The target was an Imm1 family immunity protein from Allokutzneria, or possibly one domain of it. The site spanned a set of strands and their neighbouring loops, and the binder was a 67-residue minibinder.

Target sequence: MTINVAWQTRHTGAWTTTRVEIGDPADIPAMLQRLETEQGLDATAVHLDRPRIAPHDHPDHDLRFGVRRRDGGCVGAIFFADTAGSWVTLGEGPEEGPVYAEMEFPARCEVSLNQLEGALIEFLRTRQRPTTVDWQPIE

Starting binder: RTLTEEEYYEAFKEFIDKYGDDFGFDYDDEEDFLYAFSFNNPDNDDNFIKRKMYTKFRRFILKYLRQ

Folding the sequences together gives this model.
């Protein structure tokens, strides 16, 4: 079981992409801490054990996530899409979207850091949309 | 299911028609852009706009397949 995670950061006037291959669930918390510390943008995860779509080898899913610091600790959100639908995590905040500068993250999409960690660990283990958080469907 | 090359190209054209201006996109050679953007841009670390567009096109393909 392996996921490829990638995000972009701005360093001294230039953009760089960070890529992390994760096979150990214990590495998920450290990855999220790094993402938050770097203030990374456009974080994605691709599960390497899921099939690809011909003709151009696209993943059959699109998982995007974000983490940010708020009063009282870190929060985050997950967007998930496959051929059956699109969903975003459902939580208490924020009151208005879009969050993380992305249209995929509407109001009330944020869950706790613990929930984000657990959901990404479940995705790594099962290859499926996580069940340990609530979801709202989106277009 | 899978896409034919024709279906994939039409999906990309629909995506560009809808969202291309949001990314400051220059369309001089559509075929070359599609090829470069869709398949072989994982190592373009300094091109934030192209990566952002590429990841949004990934979502668009999934929606296209639902039809």
């Amino acid at each position: 079981m392996t996921i490829n995670v990638a995000w972009q950061t701005r360093h001294t006037g230039a953009w760089t992409t960070t890529r992390v291959e994760i096979g150990d669930p214990a590495d998920i918390p450290a990855m999220l801490q790094r993402l938050e510390t770097e203030q990374g943008l456009d974080a994605t995860a691709v599960h390497l054990d899921r099939p690809r779509i011909a003709p151009h080898d696209h993943p059959d899913h699109d998982l995007r996530f974000g983490v940010r610091r708020r009063d009282g600790g870190c929060v985050g959100a997950i967007f998930f899409a496959d051929t059956a639908g699109s969903w975003v995590t459902l939580g208490e905040g924020p009151e208005e979207g879009p969050v993380y500068a992305e249209m995929e993250f509407p109001a009330r999409c944020e869950v706790s850091l613990n929930q984000l960690e657990g959901a990404l660990i479940e995705f790594l283990r099962t290859r499926q949309r996580p069940t340990t958080v609530d979801w709202q469907p989106i277009e | 299911r899978t896409l034919t090359e024709e279906e994939y190209y039409e999906a990309f054209k629909e995506f560009i028609d809808k969202y291309g201006d949001d990314f400051g996109f220059d369309y001089d050679d559509e075929e070359d852009f599609l090829y470069a953007f869709s398949f072989n841009n994982p190592d373009n670390d300094d091109n934030f706009i192209k990566r952002k567009m590429y990841t949004k096109f990934r979502r668009f393909i999934l929606k296209y397949l639902r039809q």

The site's strands included W15, T17, R19, D62 and F79, and its loops included the stretch from I53 to H61 and the acidic D42 and E102. All structures and binding effects described here were computed, not measured. Each mutant was made from, and compared with, the best design up to that point, called the reference.

## Mutant 1: F48V

F48V, in binder helix 3, left predicted binding about the same and was not kept. Valine still lay against target Q8 and W15, as phenylalanine had, suggesting that this contact did not require an aromatic ring.

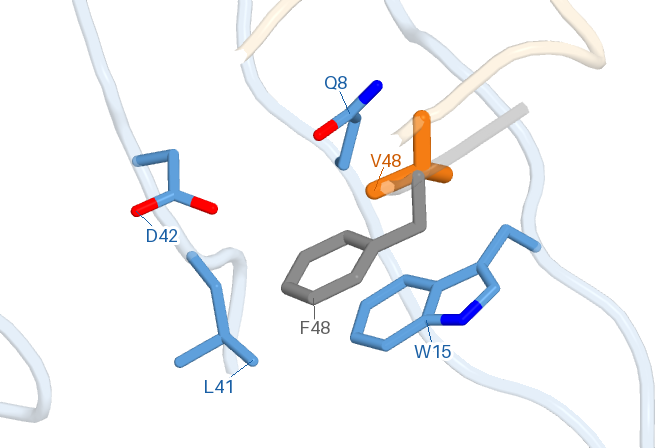
Binder edit F48V near target Q8, W15, L41 and D42, with the old side chain gray, the new one orange and target residues blue. Throughout, dashed lines are the polar contacts of just the one model drawn; only those that persist from model to model count as bonds in the text.

## Mutant 2: F39Y

With F39Y in helix 2, the binder was predicted to bind more tightly, and this became the reference. Both rings rested against target H56, while the backbone of binder F37 gained a hydrogen bond to target H58. The added hydroxyl had no evident target partner, so it may have helped indirectly, by settling the helix against this loop.

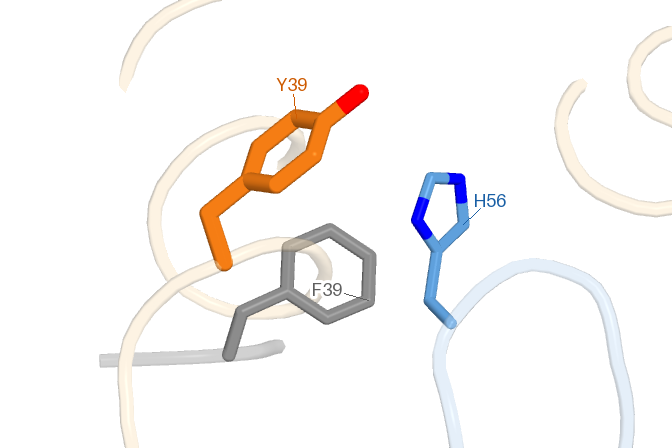
Binder edit F39Y beside target H56.

## Mutant 3: T4M and R58A

Pairing T4M, in the N-terminal loop, with R58A, in helix 3, gave much weaker predicted binding, and both were dropped. The mutant could not be placed reliably on the target. In the reference, T4 only grazed target P55, whereas R58 lay along target P59 and D62. Removing a long, positive side chain beside an aspartate seems the likelier cause, although the edits were not separated.

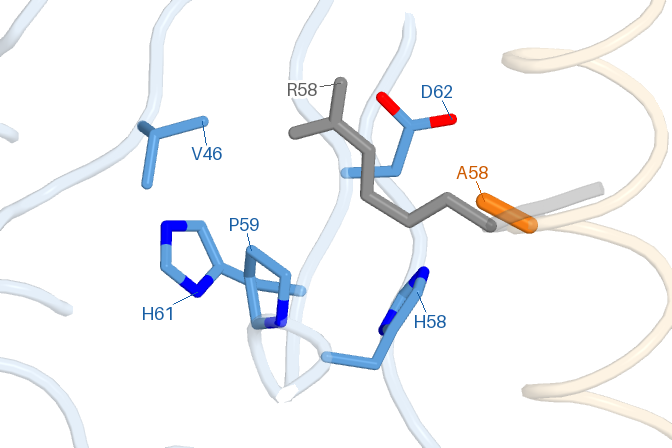
Binder edit R58A with target V46, H58, P59, H61 and D62.

## Mutant 4: F37T and R66Y

The mutant carrying F37T in helix 2 and R66Y at the end of helix 3 was predicted to bind far more weakly and was discarded. Its position on the target was uncertain. F37 had bonded to target H58 through its backbone. R66 had covered target T83 and G85 and hydrogen-bonded to S86 and the backbone of D82 and G85. Tyrosine could hardly reproduce that network, but threonine might also have disturbed helix 2.

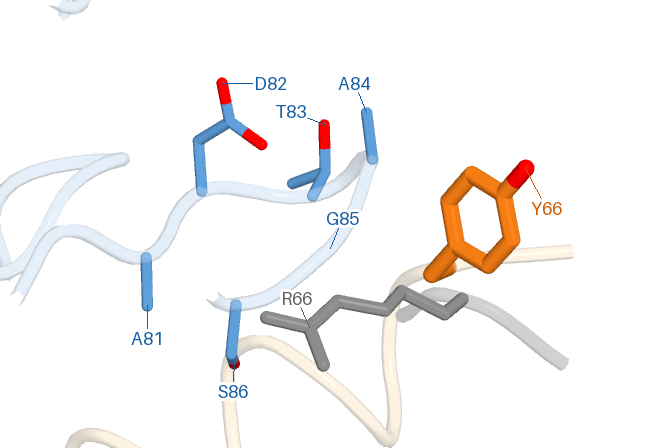
Binder edit R66Y with target residues A81 through S86.

## Mutant 5: I61V and L65K

Predicted binding weakened with I61V and L65K, both in helix 3, so the reference stood. I61 had brushed target I53, and L65 had sat against I53 and T83. Neither replacement held a steady contact, and contacts shifted elsewhere along the helix. A shorter side chain and a charged one probably made a poorer cover for this largely nonpolar patch.

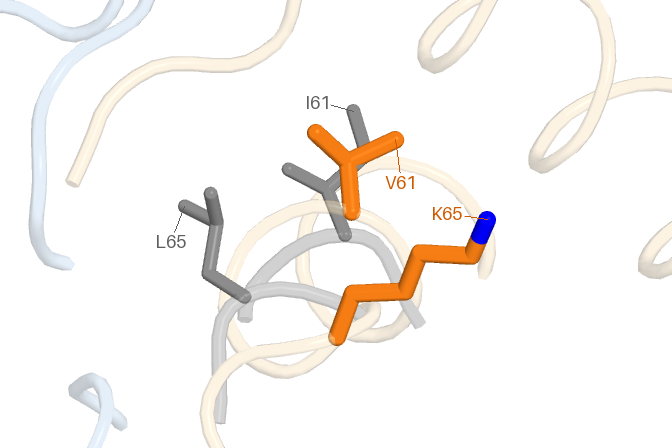
Binder edits L65K and I61V, with the old binder laid onto the new pose and no target residue close enough to draw.

## Mutant 6: T2S and R59V

T2S in the N-terminal loop and R59V in helix 3 together produced a binder predicted to bind much more tightly, and both were carried forward. Serine made less contact with target A54 than threonine had. Valine retained arginine's contact with target F79 and added one with D62, while binder D45 and D46 gained hydrogen bonds to target T17. A compact hydrophobe may have suited F79 and avoided placing positive charge near target R64, though neither edit was tested alone.

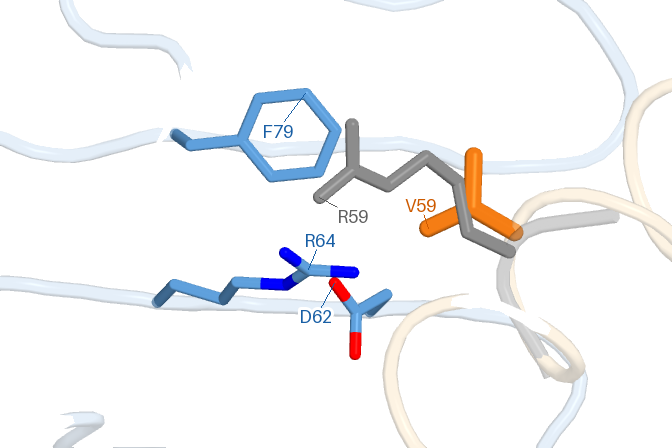
Binder edit R59V among target D62, R64 and F79.

## Mutant 7: K52R

K52R, in helix 3, made no appreciable difference to predicted binding and was not adopted. Lysine had touched target E102, and arginine added a salt bridge to it. Such a pairing may gain little when it must compete with water.

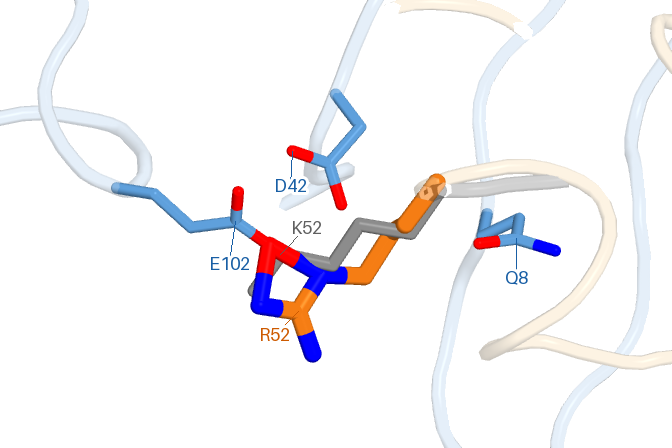
Binder edit K52R near target Q8, D42 and E102.

## Mutant 8: N44A and D45Q

Combining N44A and D45Q, in the loop before helix 3, gave a mutant predicted to bind more weakly, and it was set aside. N44 had lain against target R19 and bonded to it through the backbone; alanine lost that hold. Q45 kept the backbone bond to target T17 and also reached Q8 and R19, but binder D46 lost its bond to T17. The new contacts apparently did not make up for those lost.

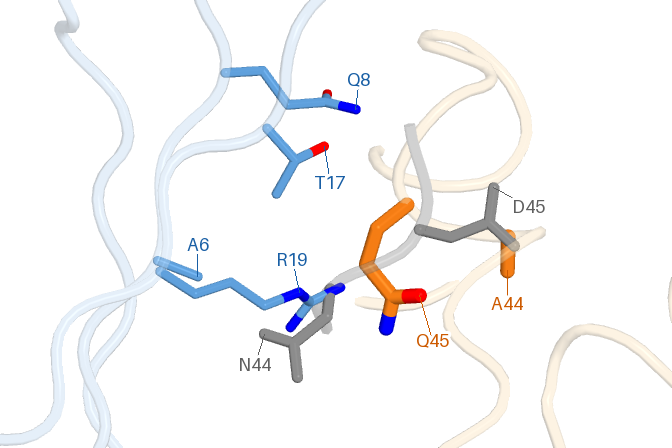
Binder edits D45Q and N44A with target A6, Q8, T17 and R19.

## Mutant 9: Y8F

Y8F, in helix 1, weakened predicted binding, so tyrosine stayed. Phenylalanine still met target P55 and H56 but lost both the packing and the hydrogen bond with H58. Binder F57 also left H58, and N44 left target R19. Since only a hydroxyl was removed, its bond probably helped hold the binder in register.

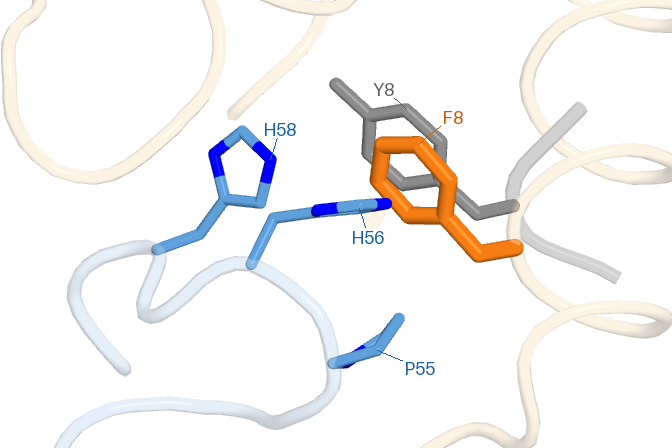
Binder edit Y8F beside target P55, H56 and H58.

## Mutant 10: K52N

Predicted binding was essentially unchanged by K52N in helix 3, and the reference was retained. The shorter, neutral asparagine gave up the contact with target E102 and found no steady replacement. Together with K52R, this suggested that position 52 contributed little in this background.

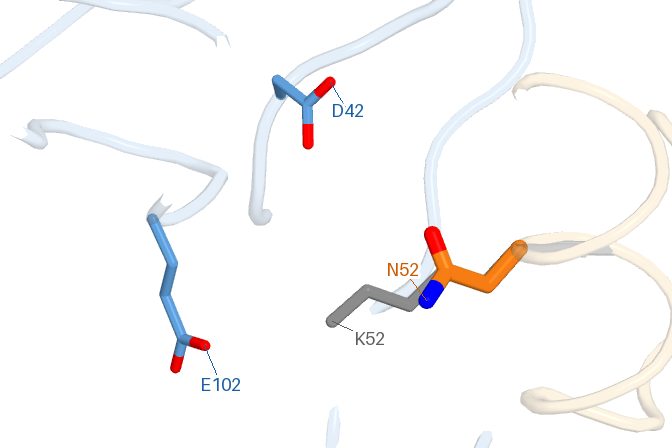
Binder edit K52N near target D42 and E102.

## Mutant 11: D46L and L62E

With D46L in the loop before helix 3 and L62E within that helix, the binder was predicted to bind far more weakly, and neither edit survived. No dependable binding arrangement emerged. D46 had hydrogen-bonded to the backbone of target T17 and formed a salt bridge with R19, which leucine cannot do. L62 had nestled among target D60, H61, A81 and D82, where glutamate would face like charges. Either change could have been responsible.

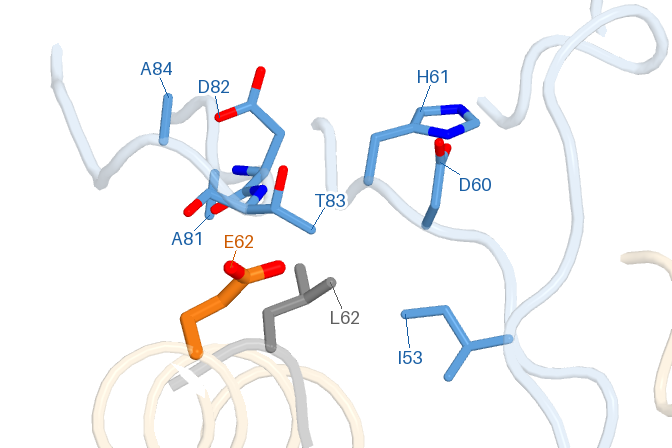
Binder edit L62E with target I53, D60, H61 and A81 through A84.

## Mutant 12: D46F and F57L

The loop edit D46F and the helix 3 edit F57L also gave much weaker predicted binding and were left behind. F46 only skimmed target Q8, T17 and R19, without the aspartate's polar bonds, and binder N44 and D45 lost contacts too. L57 failed to maintain the phenylalanine's contact with target H58. Two separate parts of the interface thus loosened, and their shares of the loss could not be assigned.

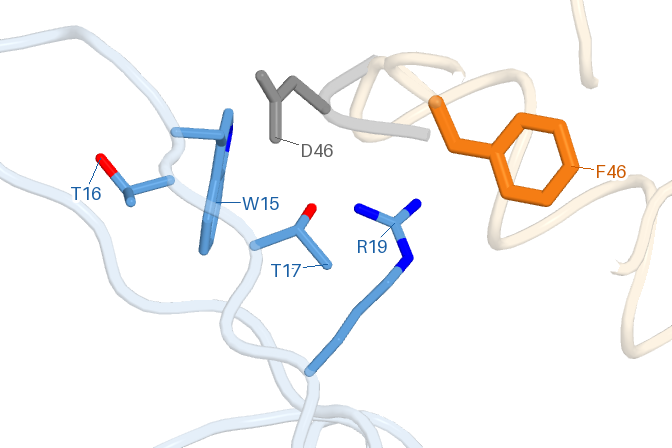
Binder edit D46F with target W15, T16, T17 and R19.

## Mutant 13: F48R and K52R

The helix 3 pair F48R and K52R was predicted to bind more tightly and became the reference. R48 preserved contact with target W15, added L41, hydrogen-bonded to Q8 and formed salt bridges with D42 and E102. R52 paired with the same acids. Because K52R alone had been neutral, the gain probably came from R48, alone or with R52's help. Arginine offered both a long stem for packing and a charged tip for the acidic patch.

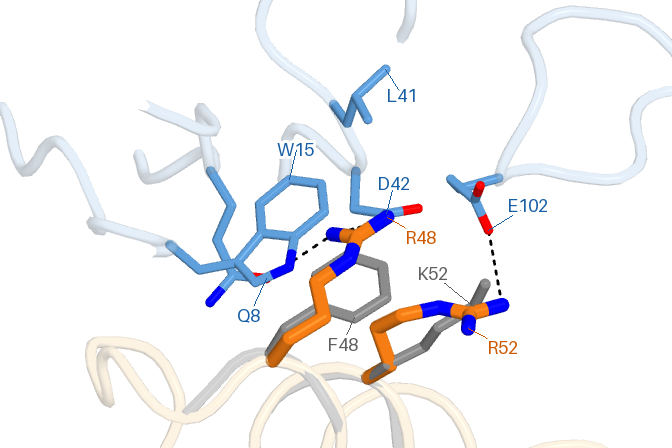
Binder edits F48R and K52R among target Q8, W15, L41, D42 and E102.

## Mutant 14: D46H and L65Q

Predicted binding fell sharply with D46H in the loop and L65Q in helix 3, and the pair was not kept. Histidine lost the aspartate's contact with target T16 and its bond to the T17 backbone, merely grazing W15. Glutamine retained leucine's contact with target I53 but not T83. Every replacement of D46 had accompanied a large loss, suggesting that its small carboxylate mattered, though each came with a second edit.

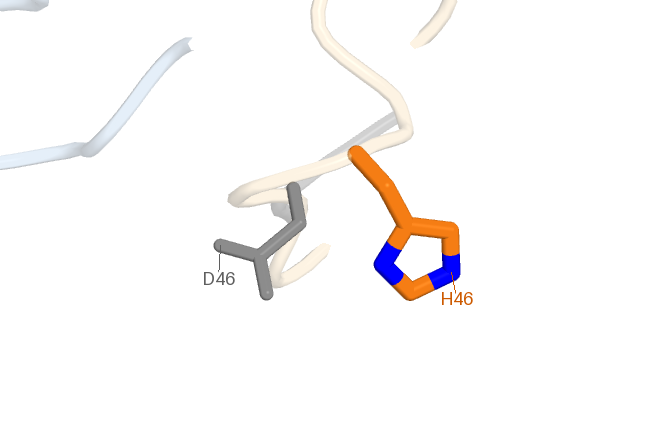
Binder edit D46H, with the old binder laid onto the new pose and no target residue close enough to draw.

## Mutant 15: R66I

On its own, R66I at the end of helix 3 was predicted to bind more weakly, and arginine remained. Isoleucine made only glancing contact with target T83, losing the hydrogen bonds to D82, G85 and S86. Binder L65 also slipped off T83. This turn appeared to need arginine's reach and hydrogen-bond donors, consistent with the earlier mutant containing R66Y.

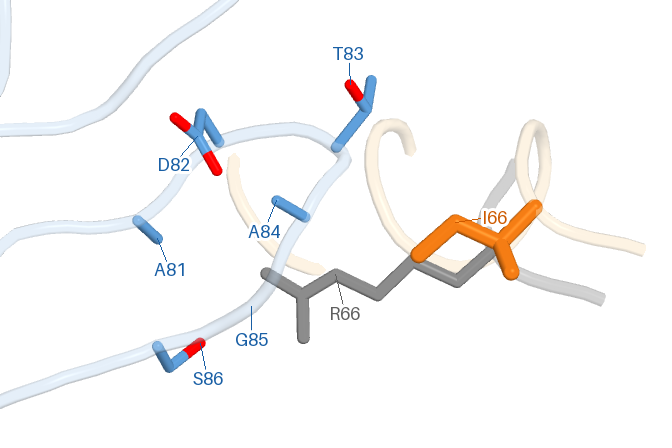
Binder edit R66I with target residues A81 through S86.

## Mutant 16: D45Q and T55H

D45Q in the loop and T55H in helix 3 gave tighter predicted binding, and both were kept. Q45 retained the backbone bond to target T17 but not the one to Q8. H55 preserved threonine's backbone bond to target R64, while also reaching T44 and hydrogen-bonding to D62. These additions make histidine the more plausible contributor, but neither edit was isolated. D45Q had fared worse alongside N44A, so its own effect remained unclear.

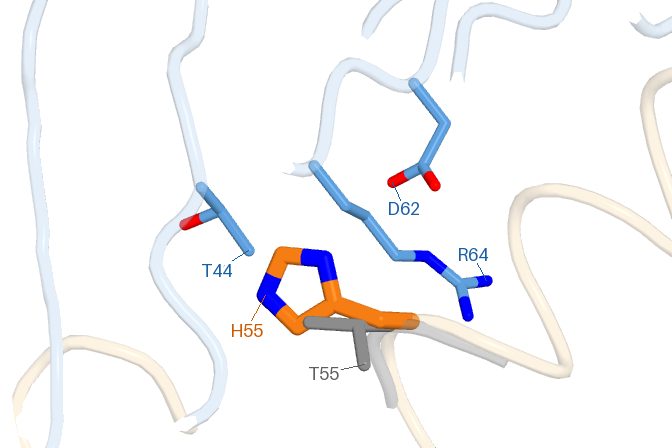
Binder edit T55H with target T44, D62 and R64.

## The final design

Mutant 16 was the best overall, predicted to bind much more tightly than the start, with a confidently modelled interface. It carried T2S, F39Y, D45Q, F48R, K52R, T55H and R59V.

Final binder: RSLTEEEYYEAFKEFIDKYGDDFGFDYDDEEDFLYAFSYNNPDNQDNRIKRRMYHKFRVFILKYLRQ

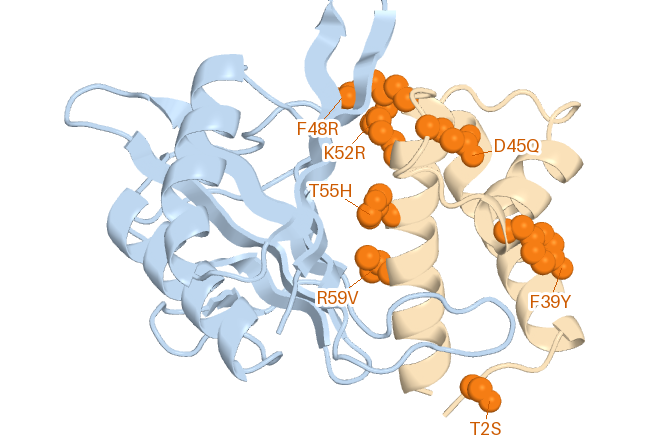
The whole final complex, with the target pale blue, the binder pale orange and side chains that differ from the start as orange spheres.

## What this target wants

The predictions favored a binder that laid helix 3 across the site, with support from its other helices and loops. The clearest preferences, from single edits, were tyrosine at binder position 8 to hydrogen-bond to target H58, tyrosine at 39 against H56, and arginine at 66 to engage the turn from D82 to S86.

Paired edits pointed, less certainly, to arginine at binder position 48 between target W15 and D42, histidine at 55 near D62, and a small hydrophobe at 59 against F79. They also favored keeping binder N44 and D46 along the target's T17 and R19 strand, F57 and R58 against its H58 to D62 stretch, and hydrophobic I61, L62 and L65 toward the end of the helix. Binder R51, never varied, bonded to target A6, D42 and T44 in the final model, while position 52 was tolerant.

The predictions argued against stripping hydrogen-bonding groups from binder positions 8 and 66 and, more tentatively, against bulky replacements for D46, shortening R58, or placing charged or polar side chains at 62 and 65.